Designing a nanobody against a DUF7678 domain

The target is a DUF7678 domain-containing protein, of which the sequence here may be a single domain.

Target sequence: MWSEGILTGPKTGVPYKYWVKHYEEGSEFGIDGGRISKLTIRRLNDHRDLCNYDRGWDVKPAGEVRAVYAMILEKYN

Starting nanobody: QVQLQESGGGLVQAGGSLRLSCAASGNISRSTYMGWYRQAPGKEREFVAGILASFTEYADSVKGRFTISRDNAKNTVYLQMNSLKPEDTAVYYCAANHFGVLGPYWGQGTQVTVSS

Structure prediction before any mutation:
């Protein structure tokens, strides 16, 4: 199942777009064995992908993106 | 929707302590990021501290002096401010970041004044 939305960065107020693929149960492919198998977080002011997970880490979140990422994990993972 | 009410501000001497409270009307979920911000006259609003479940973070200028905490039973977030300095003088705002809403909900602010 895919979900998407926009979250405001808590430090800068800039909008981030996210796309998250999630399941009903966790797996070895999920973030920390959780339900999320794919996640992209894109900063909308410059269109850079600042978090990308695809059954393994590609781009780890840093700075305030860690807070945006944590919100997504609390909701979907 | 969520309404936020700050309290606990006031006048305090340098080196003193204050505890700010932010009471939420309505449910805040595990995925709601709660933050404290401050704005001094003539300055931009700046991040102070944030909390999400057990995840916490702080601005460098307040690390070791301020502690954010959350009481889910009371639907309330706190900011314990110790070793206060005149530079901490500002209006302090509570904010809640929710899914499905662009931009945070803000409280009205509470004044903190630290005298030398």
């Amino acid at each position: 199942m895919w979900s998407e939305g926009i979250l405001t960065g808590p430090k800068t107020g800039v909008p981030y777009k996210y796309w998250v693929k999630h399941y009903e149960e966790g797996s070895e492919f999920g973030i920390d064995g959780g339900r999320i198998s794919k996640l992209t977080i894109r900063r909308l002011n410059d269109h850079r992908d600042l978090c990308n997970y695809d059954r393994g880490w590609d781009v780890k979140p840093a700075g305030e993106v860690r807070a945006v990422y944590a919100m997504i994990l609390e909701k979907y993972n | 929707q969520v309404q936020l009410q700050e309290s606990g501000g006031g006048l305090v001497q340098a080196g003193g302590s204050l505890r700010l409270s932010c009471a939420a009307s309505g449910n805040i979920s595990r995925s709601t990021y709660m933050g404290w911000y401050r704005q001094a006259p003539g300055k931009e609003r700046e991040f102070v501290a944030g909390i999400l479940a057990s995840f916490t973070e702080y601005a460098d200028s307040v690390k070791g002096r301020f502690t954010i905490s959350r009481d889910n039973a009371k639907n309330t977030v706190y900011l314990q401010m110790n070793s206060l300095k005149p530079e901490d003088t500002a209006v302090y705002y509570c904010a809640a970041n929710h899914f499905g809403v662009l931009g945070p909900y803000w409280g009205q602010g509470t004044q903190v004044t630290v005298s030398s």

The site combines a helical stretch from R66 to Y76, strand residues including I6, L7, T8 and Y18, and the loop residues P10 and K11. The nanobody meets it with all three CDRs and part of its framework. Numbering is sequential along each chain. All structures and binding effects described here are computed, not measured. Each candidate is compared with the parent sequence, the best design so far.

The first candidate, N97W in CDR3, leaves predicted affinity about the same. The asparagine only grazes target T8, P10 and M71, whereas tryptophan hydrogen bonds to T8 and rests against P10 and M71. Salt bridges from binder R30 to target E74 and from binder E57 to target K11 disappear, which may cancel the gain. The mutation is not kept.

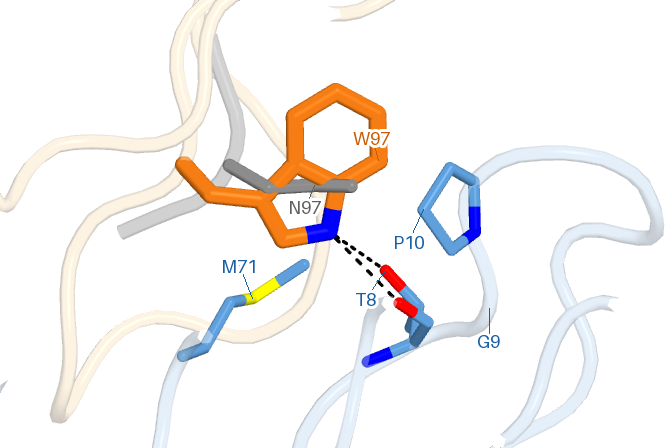
N97W beside target T8, P10 and M71, with the old side chain gray, the new one orange and target residues blue. Each close-up shows one of several predicted models, with close polar atoms joined by dashes; the text counts only contacts that most of the models share.

F99D, also in CDR3, is computed to be unfavorable. The phenylalanine lies among target L7, Y18, M71, I72 and K75. Aspartate gains a hydrogen bond to Y18 and a salt bridge with K75 but loses M71 and I72. Polar bonds appear to be a poor exchange for filling this largely hydrophobic pocket.

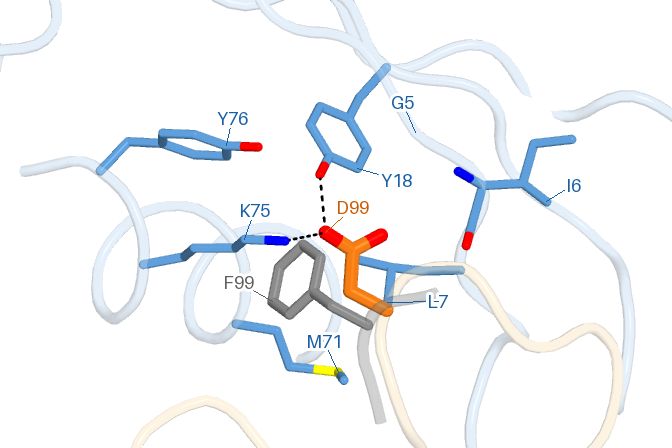
F99D among target L7, Y18, M71 and K75.

With L52F in CDR2, predicted affinity decreases sharply. Both side chains contact target A70, M71 and E74, but binder S31 loses its contacts with E74 and K75. The rigid ring may be too bulky here, displacing neighboring CDR1 from the helix.

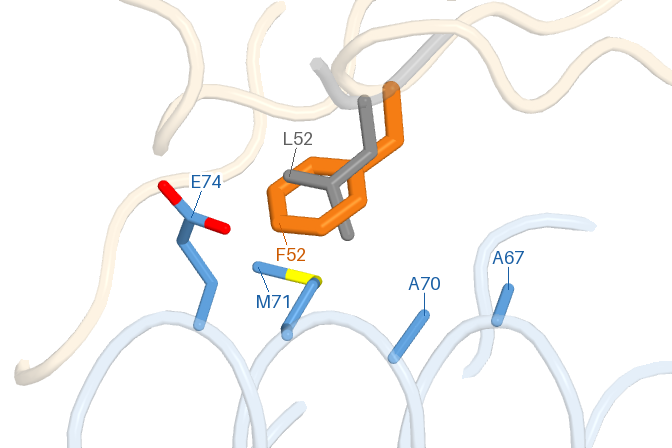
L52F against target A70, M71 and E74.

F99Y is predicted to be very damaging. Tyrosine keeps target L7, Y18 and K75 but loses M71 and I72, and the salt bridge to K11 also goes. The added hydroxyl is probably hard to bury, forcing the ring to sit differently.

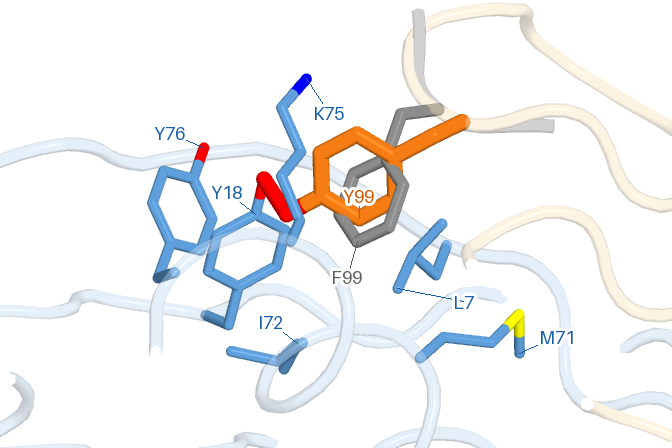
F99Y with target L7, Y18, M71, I72 and K75.

F55M in CDR2 is predicted to be tolerated. The flexible methionine keeps the contact with target A67 and adds A70, without evident benefit, so the parent sequence stands.

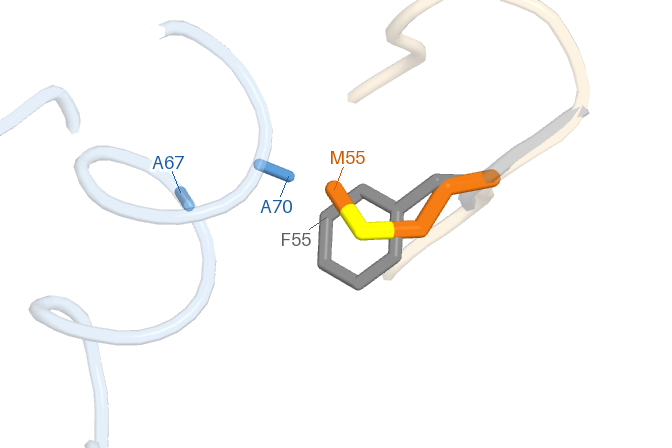
F55M next to target A67 and A70.

F99A is expected to reduce affinity. Alanine retains only target L7 and presumably leaves most of the pocket empty. Like aspartate and tyrosine, it fails to contact M71 and I72.

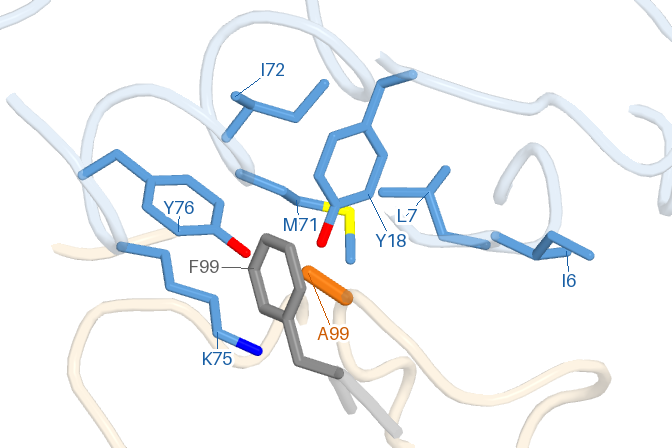
F99A with target L7, Y18, M71, I72 and K75.

Predicted affinity increases with G100N in CDR3. Glycine makes no lasting contact with the target, while asparagine hydrogen bonds to the backbone of target I6 through both its own backbone and its side chain. An exposed strand edge offers such partners, and pairing with it likely anchors the loop. This candidate becomes the parent sequence.

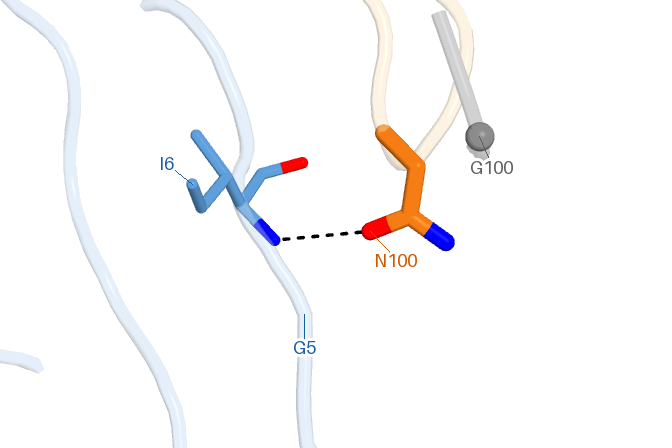
G100N alongside target G5 and I6.

L52V is computed to be favorable. Valine keeps the contacts that leucine makes with target A70 and M71 in this parent, and binder A53 now reaches E74. The shorter side chain may let CDR2 settle closer to the helix, consistent with the poor result for phenylalanine. V52 is carried forward with N100.

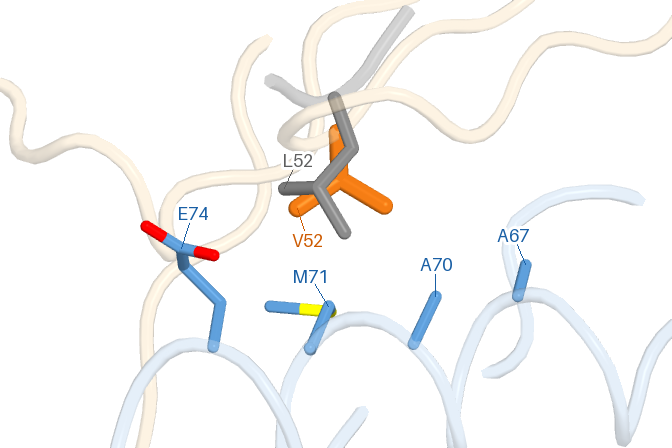
L52V facing target A70, M71 and E74.

N97F is expected to enhance affinity. A glancing contact gives way to a ring seated against target T8 and P10, although binder V101 loses a backbone hydrogen bond to T8. Aromatic rings stack well on proline, which may explain the gain. Tryptophan also reached P10 without a net benefit, but it is larger and was tried in an earlier parent. F97 joins the parent sequence.

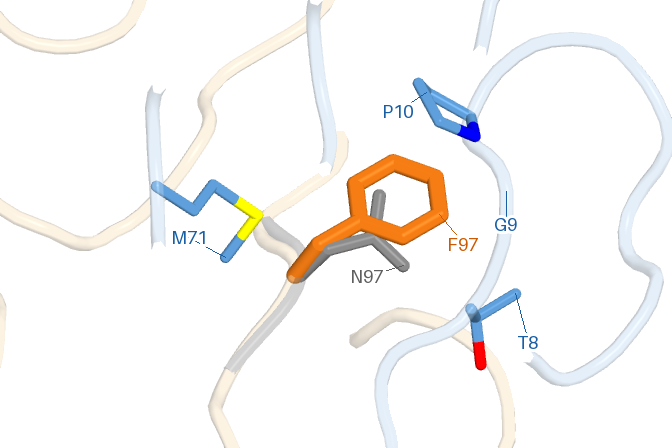
N97F beside target T8 and P10.

Y33F in CDR1 is computed to be neutral and is not adopted. Either ring contacts target P10, A67 and M71, suggesting that the hydroxyl contributes little. A new salt bridge between binder E57 and target R66 brings no clear advantage.

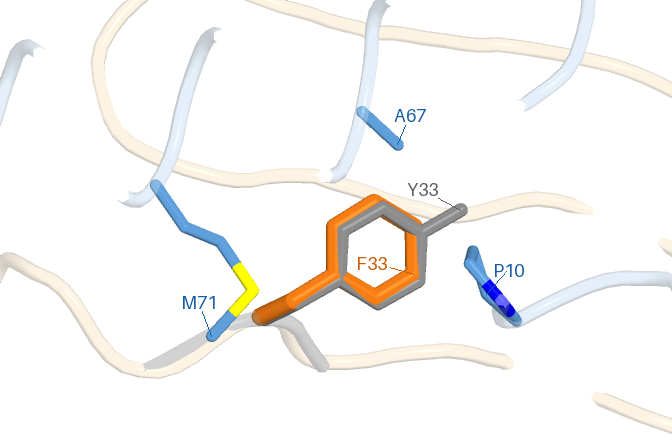
Y33F among target P10, A67 and M71.

Predicted affinity hardly moves with R30S in CDR1. Serine replaces the salt bridge to target E74 with a hydrogen bond, so a positive charge seems unnecessary here. The parent keeps R30.

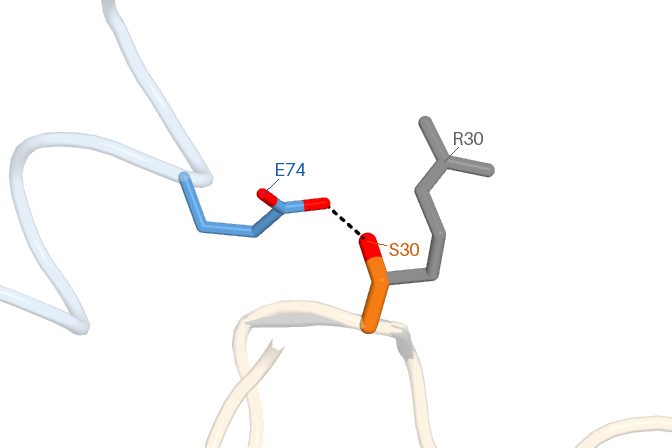
R30S near target E74.

F99L is predicted to be tolerated. Leucine preserves the contacts with target L7, Y18, M71, I72 and K75. Nearby, binder N100 trades a hydrogen bond to I6 for one to Y18, and binder L102 reaches L7 and P15. The pocket apparently needs well-fitting nonpolar bulk rather than an aromatic ring as such. With no gain, F99 stays.

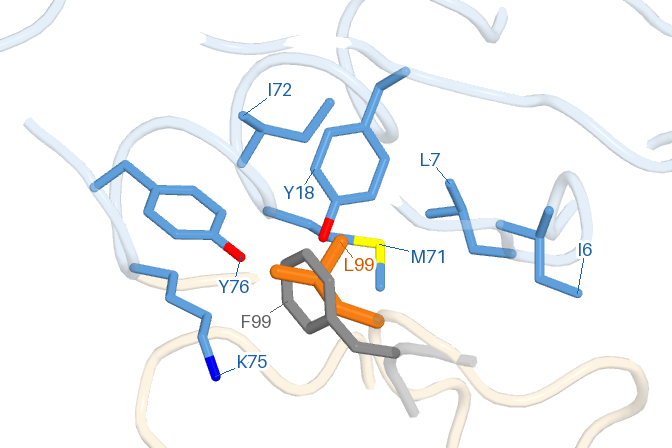
F99L among target L7, Y18, M71, I72 and K75.

G103R in CDR3 has little effect on predicted affinity and is set aside. The glycine backbone hydrogen bonds to target T8, whereas arginine finds no consistent partner. The backbone of binder L102 takes over the bond to T8, which may compensate.

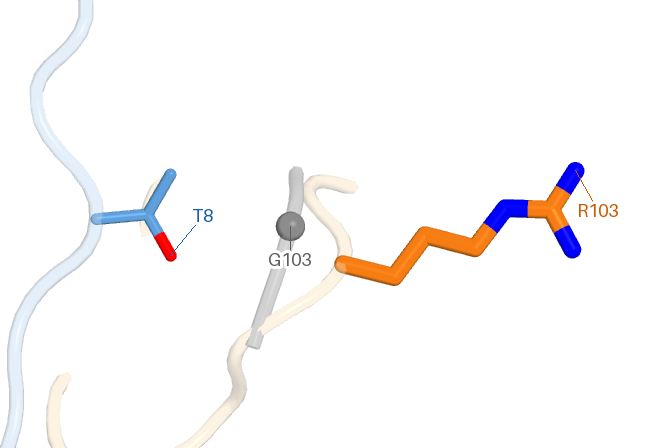
G103R near target T8.

S31A in CDR1 is computed to make no real difference, and the parent is unchanged. Alanine lies against target E74 and K75 just as serine does, so the hydroxyl looks dispensable.

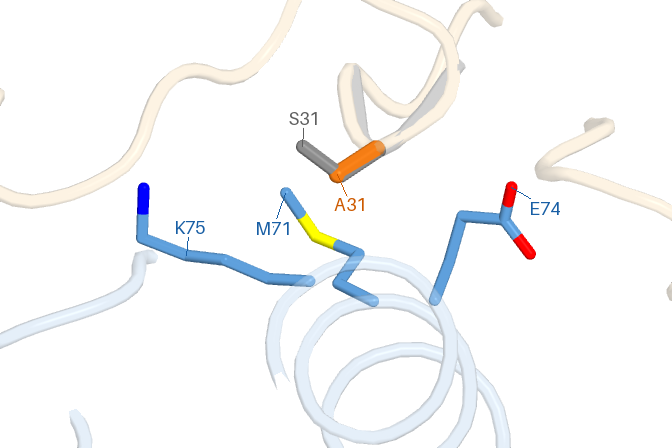
S31A beside target E74 and K75.

For F55V, predicted affinity is essentially unchanged. In this parent the phenylalanine covers target R66, A67 and A70, while valine only brushes A70. Those contacts seem to add little, and the mutation is not kept.

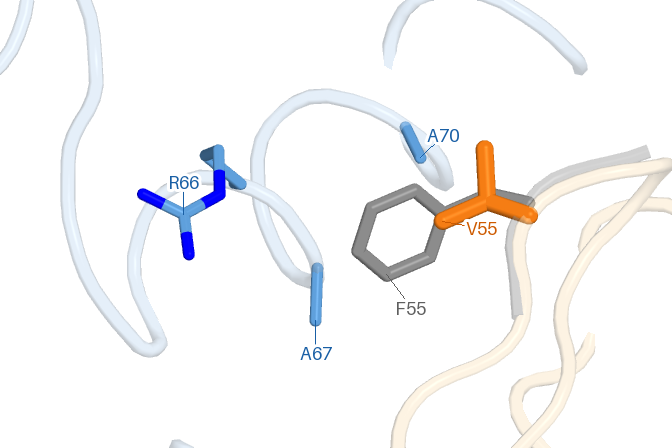
F55V with target R66, A67 and A70.

F55E is also predicted to be tolerated, without displacing the parent. Glutamate makes only slight contact with target A70 and forms no salt bridge with R66. Since aromatic, aliphatic and acidic side chains fare alike, position 55 is probably peripheral.

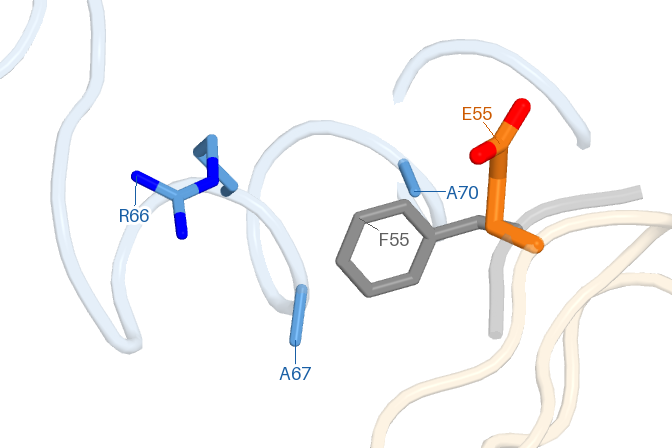
F55E with target R66, A67 and A70.

The best design combines L52V, N97F and G100N. It is computed to be far more favorable than the starting nanobody, and its interface is predicted with confidence.

Final sequence: QVQLQESGGGLVQAGGSLRLSCAASGNISRSTYMGWYRQAPGKEREFVAGIVASFTEYADSVKGRFTISRDNAKNTVYLQMNSLKPEDTAVYYCAAFHFNVLGPYWGQGTQVTVSS

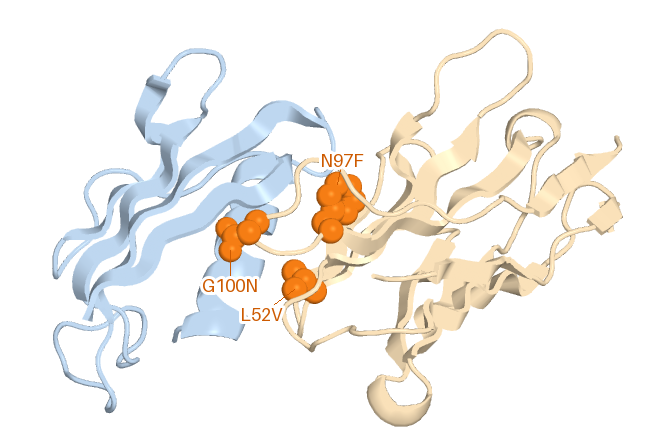
The final complex, with the target pale blue, the nanobody pale orange and the side chains that differ from the start as orange spheres.

For this target, the predictions favor a binder that fills the pocket around L7, Y18, M71 and I72 with phenylalanine or leucine at position 99. They also favor asparagine at 100 to pair with the target's I6 backbone, phenylalanine at 97 against T8 and P10, and a compact valine at 52 against A70 and M71. Either ring tried at binder position 33 covers target P10, A67 and M71, while binder positions 30, 31, 55 and 103 accept the alternatives tried without gain. The changes predicted to be worth avoiding are a bulky ring at 52 and a tiny, charged or hydroxyl-bearing side chain at 99, even one that brings new polar bonds.